Target: HNH endonuclease, possibly one domain of the full protein: MPSLTEEQRLRVLPILTALRESIDREAAGDPALRHQIRRYIAKRLEFDERGTPTARRKLKDLKFKLQRGLCNICLAELPPRGAELDRFKAIDGYTEANTQLLCHNCHSTTQKERDAALLQEPPT

Starting nanobody, with residues numbered in order along the chain: DVQLVESGGGVVQPGGSLRLSCVASGYTIKDLYMGWYRQAPGKEREKVAHIWGSGNADYADSAKGRFTISRDESKNTVYLQMNSLRPEDTAAYYCRAYSLRNYESYWGQGTLVTVSS

In silico complex, binder last:
Amino acid sequence: MPSLTEEQRLRVLPILTALRESIDREAAGDPALRHQIRRYIAKRLEFDERGTPTARRKLKDLKFKLQRGLCNICLAELPPRGAELDRFKAIDGYTEANTQLLCHNCHSTTQKERDAALLQEPPT
Amino acid sequence: DVQLVESGGGVVQPGGSLRLSCVASGYTIKDLYMGWYRQAPGKEREKVAHIWGSGNADYADSAKGRFTISRDESKNTVYLQMNSLRPEDTAAYYCRAYSLRNYESYWGQGTLVTVSS
Repeated sequence: MPSLTEEQRLRVLPILTALRESIDREAAGDPALRHQIRRYIAKRLEFDERGTPTARRKLKDLKFKLQRGLCNICLAELPPRGAELDRFKAIDGYTEANTQLLCHNCHSTTQKERDAALLQEPPT
Repeated sequence: DVQLVESGGGVVQPGGSLRLSCVASGYTIKDLYMGWYRQAPGKEREKVAHIWGSGNADYADSAKGRFTISRDESKNTVYLQMNSLRPEDTAAYYCRAYSLRNYESYWGQGTLVTVSS
């Protein structure tokens, strides 16, 4: 997935500036509070992309049952903890249809394989 | 759909060698996680060796040092070279492919390997 262009970055900069100003107002000059507000907002925006940790945990439990405790790529037994939820298409989010549960090695390797495939696509 | 055709199984004495082949159709092997599982009578199916689309190989502990997985892209074929065979390697060996494009698994019919004196 391509990064934002310089033109796109410039168009969204006012949004970031307005957000910084709103955070500063809420922190009222307290640098520790400002830090916590910034962390909270960043995590909540990431949750919009990835869903909440609770929802992902429930999805992991569901996939574990559906896959009979096996990694969906290599079919090895998954650890009770540390299995990794993988999106087939990152842009489509964490849904039952768009995810699989993988062992750490397959999760790491399939990300590298996807990245390599993107680099091999012809330029437009 | 991917179709897998296996060959190369047989009977061999301990210490011997066999080479298994699996020809894939439907997808190029660059789009597949592909390799071998085996199942001995009365035992659970187990991973043996697999190769990623990039060519990276992955081996079960029981296979390391004795088995080598390789591929020939021009023939769309994956090979398992099995050396220093032992009676405990006796099993049905199944080729499997997992498509990195449609996220489905495909299985071959199996080929029997028997290691006995």

Every effect on binding described here, like every structure, was computed by a prediction model and not measured in a laboratory.

## Candidate 1: S54->I with D58->I

Annotation for S54->I with D58->I: strongly affinity-reducing, as predicted. The starting design stayed the running best. S54, in the binder's CDR2, had hydrogen-bonded to the target's E113 through both its backbone and its side chain, while D58 had no lasting contact with the target. With both isoleucines in place, the model could not settle on a reliable complex. A likely reason is that isoleucine's greasy side chain cannot hydrogen-bond to the acidic E113, though the pair was never separated.

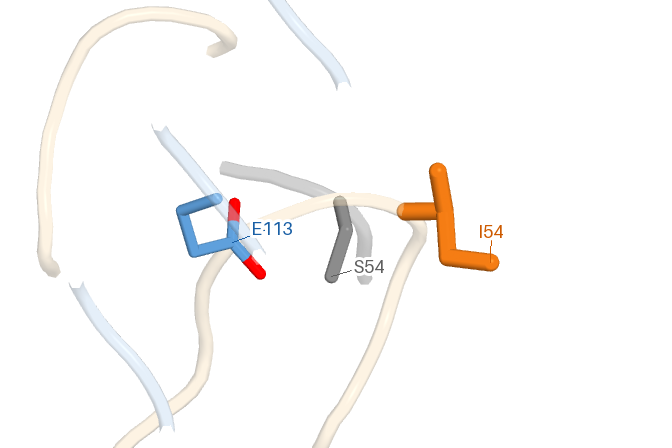
Close-up of S54->I, laid onto the earlier design's pose, with the old side chain in gray, the new one in orange and the target's E113 in blue. Dashes in these pictures mark polar contacts in a single prediction; some don't hold up in repeat predictions, and the text doesn't count them.

## Candidate 2: N56->H with Y98->D

The predicted interface with the target after N56->H and Y98->D was plausibly much less stable, and the starting design was kept. Binder N56, in CDR2, had only grazed the target's E113. Y98, in CDR3, did more: its ring lay against target I73 and its side chain hydrogen-bonded to target Q100. No dependable complex was predicted for the double mutant. Aspartate is small and charged, so it probably made a poor partner for the greasy I73. That points to position 98, without proving it.

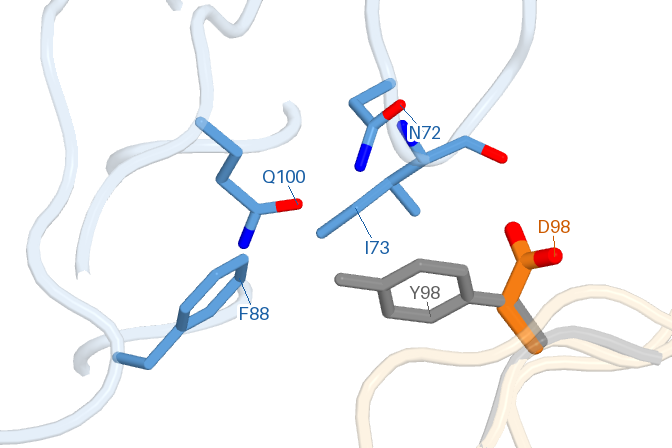
Close-up of Y98->D, laid onto the earlier design's pose, with the target's N72, I73, F88 and Q100.

## Candidate 3: S54->N with Y98->A

By the model's reckoning, the variant with S54->N and Y98->A was a weaker binder than the running best, which remained the starting design. N54 kept both hydrogen bonds to target E113 and added side-chain contact with it. A98 was left with only a faint touch on target N72, having lost I73 and Q100. New hydrogen bonds from binder G53, L100 and Y103 did not make up the difference. The likelier cost was therefore at 98, where alanine is too small to replace the tyrosine's contacts.

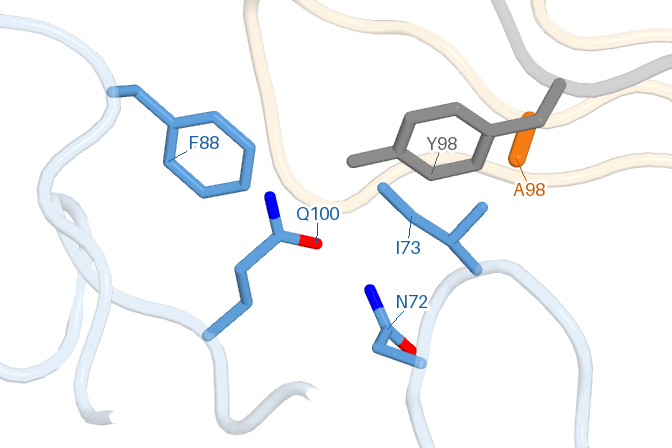
Close-up of Y98->A, with the target's N72, I73, F88 and Q100.

## Candidate 4: Y33->F with Y98->M

Binding to the target was assessed for the variant with Y33->F and Y98->M, and it was predicted to bind more strongly than the running best. Both mutations were carried forward. Y33, in CDR1, had touched target I73 and C74; F33 kept only I73. M98 gave up the hydrogen bond to target Q100 but lay against I73, F88 and Q100. The binder also shifted: framework residues R45 and K47 gained contact with L75 and C74, while W52 lost C106 and T110. Methionine's long, flexible, greasy side chain probably suited this surface, but the two mutations share the credit.

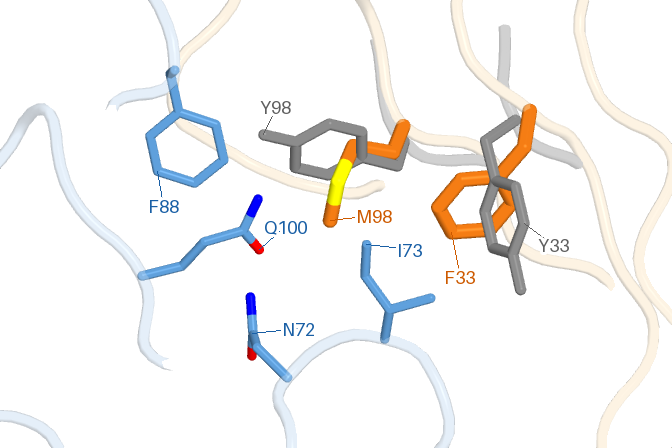
Close-up of Y98->M and Y33->F, with the old binder laid onto the new pose and the target's N72, I73, F88 and Q100.

## Candidate 5: F33->Y with R96->T

For the binder in complex with the target, F33->Y with R96->T was predicted to be a strongly affinity-reducing change, so the running best stood. F33 had rested on target I73. R96, in CDR3, had used its side chain to hydrogen-bond to the backbone of target N72 and I73. The model found no trustworthy complex for the new pair. Tyrosine at 33 had been workable in the starting design, so suspicion falls on R96->T: threonine is probably too short to replace arginine's reach.

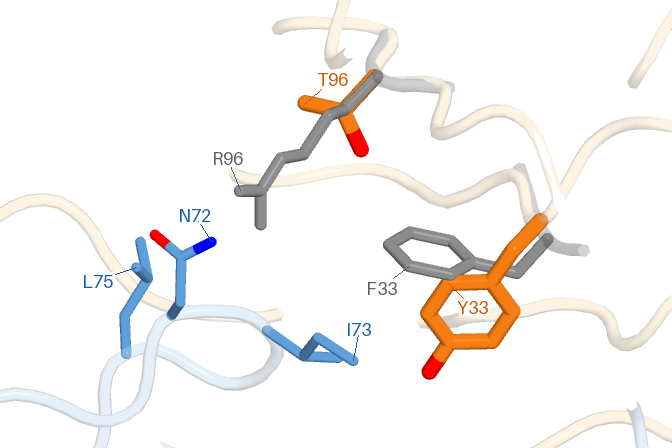
Close-up of R96->T and F33->Y, laid onto the earlier design's pose, with the target's N72, I73 and L75.

## Candidate 6: W52->R with N102->D

Annotation for W52->R with N102->D: strongly affinity-reducing by prediction, with the running best unchanged. W52, in CDR2, had spread over target I73, T109 and E113. R52 reached T109, T110 and E113, and hydrogen-bonded to both threonines, but lost I73. N102 had only brushed F88 and K89, and D102 kept just the F88 touch. Binder H50 also lost I73, and L100 lost R114. New hydrogen bonds evidently did not compensate, perhaps because arginine lacks tryptophan's broad greasy surface.

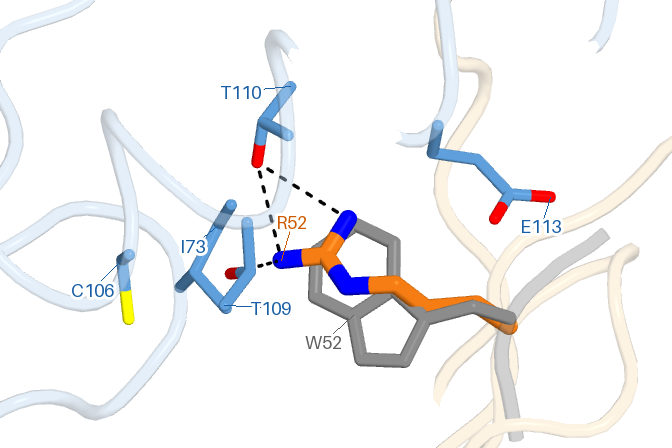
Close-up of W52->R, with the target's I73, C106, T109, T110 and E113.

## Candidate 7: G53->S with R101->L

The interface with the target after G53->S and R101->L was predicted to be about as stable as before, and the running best was retained. At 53, in CDR2, glycine and serine alike made only slight contact with target E113. R101, in CDR3, had hydrogen-bonded to target K89 through its backbone; L101 lost that bond and lightly touched F88 and K89. Little changed in the contacts, which fits the result.

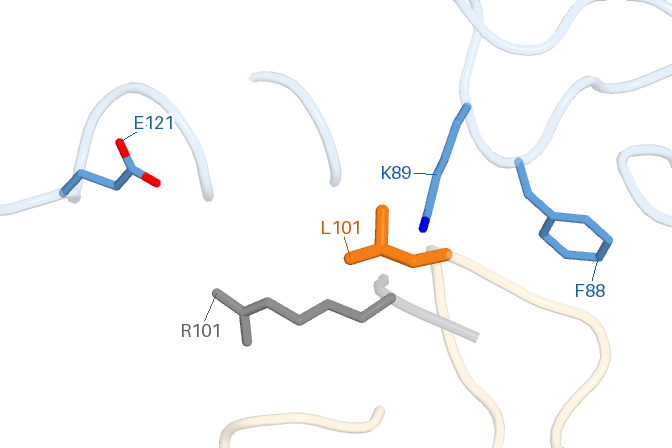
Close-up of R101->L, with the target's F88, K89 and E121.

## Candidate 8: G53->N with L100->Y

By the model's reckoning, the variant with G53->N and L100->Y was a weaker binder than the running best, which did not change. N53 still made only light contact, now with target A117 as well as E113. L100, in CDR3, had lain against target R114, whereas Y100 moved to A117. W52 gained T110. The loss of R114 may have mattered, but these contacts explain the drop only in part.

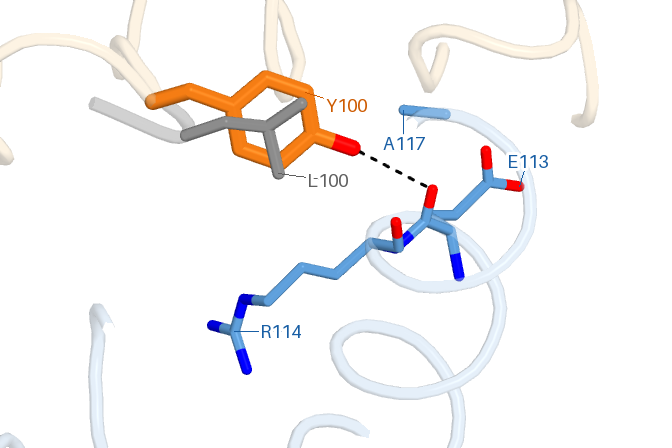
Close-up of L100->Y, with the target's E113, R114 and A117.

## Candidate 9: W52->Q with Y103->W

The variant with W52->Q and Y103->W was assessed for binding to the target, and was predicted to bind far less strongly than the running best, which was kept. Q52 held E113, with a hydrogen bond, but lost I73 and T109. Y103, in CDR3, had touched F88, K89, A97 and N98 and hydrogen-bonded to D92; W103 kept only F88. The pose shifted, and binder S54 lost its backbone hydrogen bond to E113. Contacts fell away at both mutated positions, so neither can be singled out.

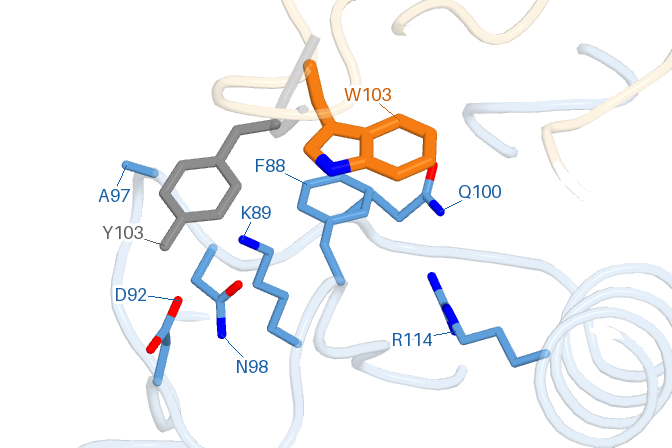
Close-up of Y103->W, with the target's F88, K89, D92, A97, N98, Q100 and R114.

## Candidate 10: M98->I with Y103->E

For the binder in complex with the target, M98->I with Y103->E was predicted to be a strongly affinity-reducing change, and the running best stood. M98 had covered target I73, F88 and Q100, and Y103 had hydrogen-bonded to D92 among its other contacts. The model gave no reliable complex for the double mutant. Glutamate at 103 would bring a negative charge towards the negative D92, a plausible source of repulsion, though the shorter isoleucine may also have contributed.

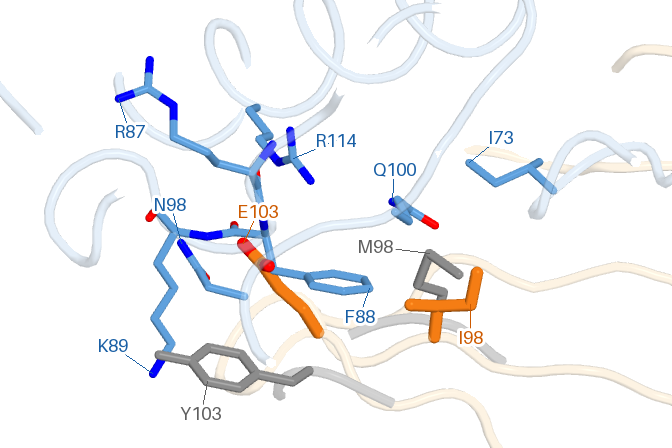
Close-up of Y103->E and M98->I, laid onto the earlier design's pose, with the target's I73, R87, F88, K89, N98, Q100 and R114.

## Candidate 11: F33->V with R96->G

Annotation for F33->V with R96->G: strongly affinity-reducing, again as a prediction, leaving the running best in place. F33 had covered target I73, and R96's side chain had held the backbone of N72 and I73. No believable complex emerged with the replacements. Glycine has no side chain with which to make R96's hydrogen bonds, which is probably a large part of the loss; valine also offers less surface than phenylalanine.

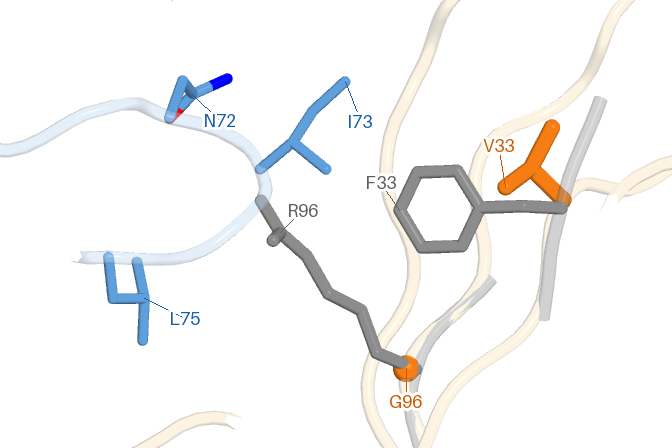
Close-up of F33->V and R96->G, laid onto the earlier design's pose, with the target's N72, I73 and L75.

## Candidate 12: W52->L with R101->E

The interface with the target after W52->L and R101->E was, by prediction, much less stable, and the running best was kept. L52 touched only E113, losing I73 and T109. E101 lost the backbone hydrogen bond to K89 and found no lasting contact. Binder H50 and M98 both came away from I73, and L100 from R114. Leucine is greasy but smaller than tryptophan and not aromatic, so it probably could not cover the same area.

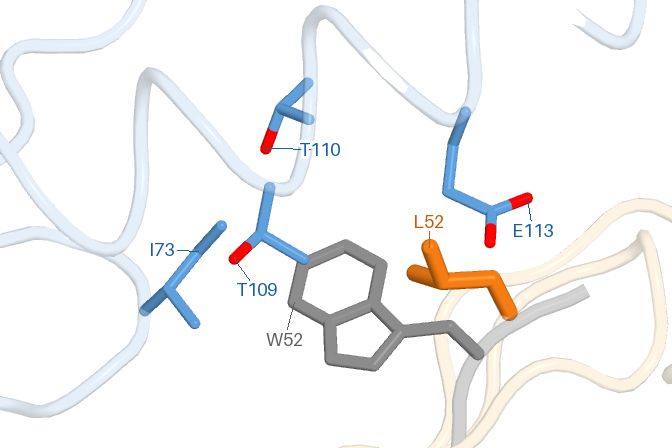
Close-up of W52->L, with the target's I73, T109, T110 and E113.

## Candidate 13: G53->P with Y103->R

By the model's reckoning, the variant with G53->P and Y103->R was a stronger binder than the running best, and both mutations were carried forward. P53 made firmer contact with target E113 than glycine had. R103 kept F88 but lost K89, A97, N98 and the hydrogen bond to D92, and it sat near K63, which carries the same charge. Elsewhere, H50 gained C74 and W52 gained T110, while L100 lost R114. The contacts speak more for P53 than for R103, but they do not settle which mutation helped.

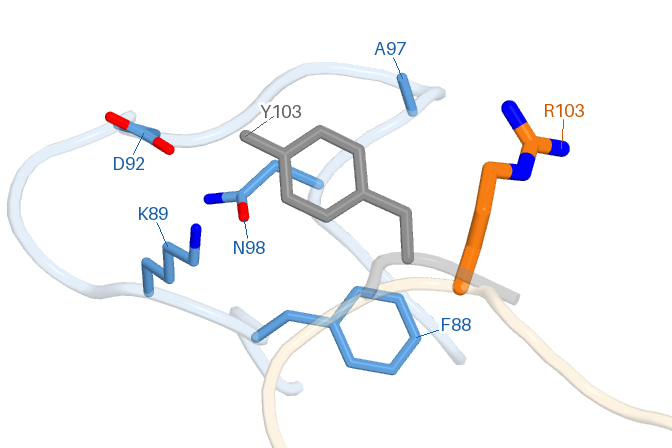
Close-up of Y103->R, with the target's F88, K89, D92, A97 and N98.

## Candidate 14: M98->Y with N102->T

Binding to the target was assessed for the variant with M98->Y and N102->T, which was predicted to bind less strongly than the running best; that design was retained. Y98 still lay against target I73, and T102 lost only N102's faint touch on F88. Around them, F33 and Y37 gained contact with C74, but R45 lost L75 and H50 lost I73. These exchanges give no clear reason for the drop.

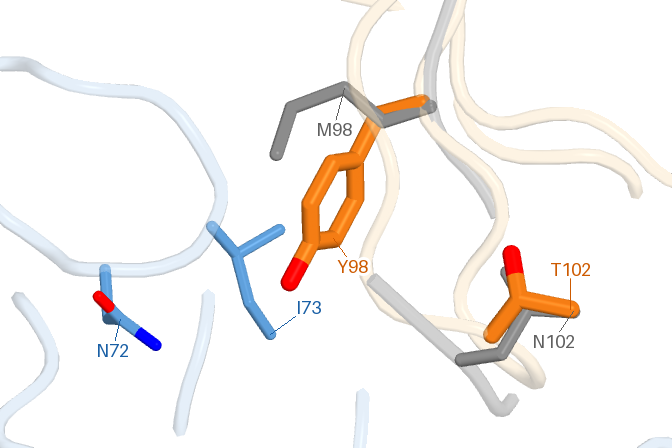
Close-up of M98->Y and N102->T, with the old binder laid onto the new pose and the target's N72 and I73.

## Candidate 15: W52->N with R96->Q

For the binder in complex with the target, W52->N with R96->Q was predicted to be a strongly affinity-reducing change, so the running best stood. W52 had covered I73, T109, T110 and E113, and R96 had hydrogen-bonded to the backbone of N72 and I73. The model could not place the double mutant with any confidence. Asparagine is much smaller than tryptophan, and glutamine is shorter than arginine and uncharged, so either change could plausibly have done the damage.

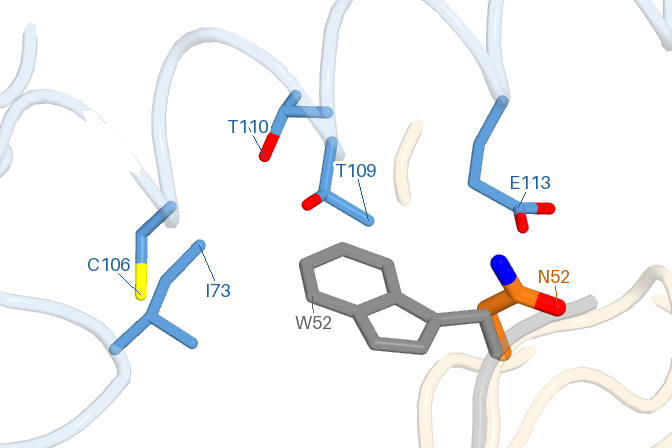
Close-up of W52->N, laid onto the earlier design's pose, with the target's I73, C106, T109, T110 and E113.

## Candidate 16: F33->E with P53->S

Annotation for F33->E with P53->S: strongly affinity-reducing, as predicted, with the running best left as it was. F33 had rested on target I73 and P53 on E113. With both replaced, no convincing complex was predicted. A charged glutamate is a poor match for greasy I73, and serine at 53 had been tolerated in an earlier pairing, so F33->E is the likelier culprit.

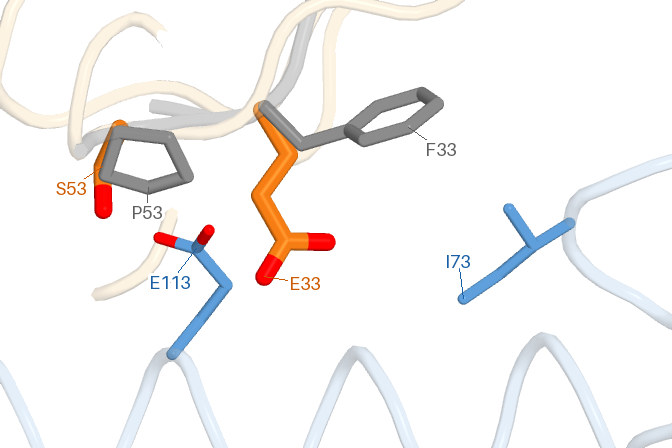
Close-up of P53->S and F33->E, laid onto the earlier design's pose, with the target's I73 and E113.

## The best design and what this target wants

The overall best was candidate 13, which carries Y33->F, G53->P, Y98->M and Y103->R and was predicted to bind far better than the starting design: DVQLVESGGGVVQPGGSLRLSCVASGYTIKDLFMGWYRQAPGKEREKVAHIWPSGNADYADSAKGRFTISRDESKNTVYLQMNSLRPEDTAAYYCRAMSLRNRESYWGQGTLVTVSS

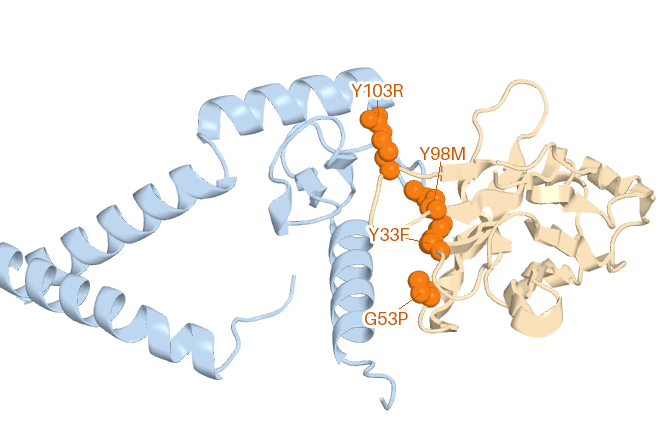
The whole final complex, with the target in pale blue, the binder in pale orange and the side chains that differ from the start as orange spheres.

The predictions favor a binder that covers the target's greasy I73 and also holds E113 and the backbone of N72 and I73. Position 52 wants a broad aromatic side chain: tryptophan outdid arginine, glutamine, leucine and asparagine, although each came with a second mutation. Position 96 wants arginine, whose side chain holds the N72 and I73 backbone; threonine, glycine and glutamine all came with large predicted losses, again in pairs.

Position 33 favors an aromatic residue against I73, with phenylalanine in the best design and tyrosine workable at the start; valine and glutamate appeared only in failed pairs. Position 98 favors methionine. Tyrosine was serviceable, while alanine, aspartate and isoleucine all sat in weaker pairs. At 54, a small polar residue that can hydrogen-bond to E113 looks sensible, and isoleucine looks risky.

Proline at 53 and arginine at 103 arrived together, so their separate worth is open. Glutamate at 103, near D92, is best avoided. In general, the predictions advise against putting charge or a much smaller side chain where the binder meets I73, and against trading that greasy cover for a few extra hydrogen bonds.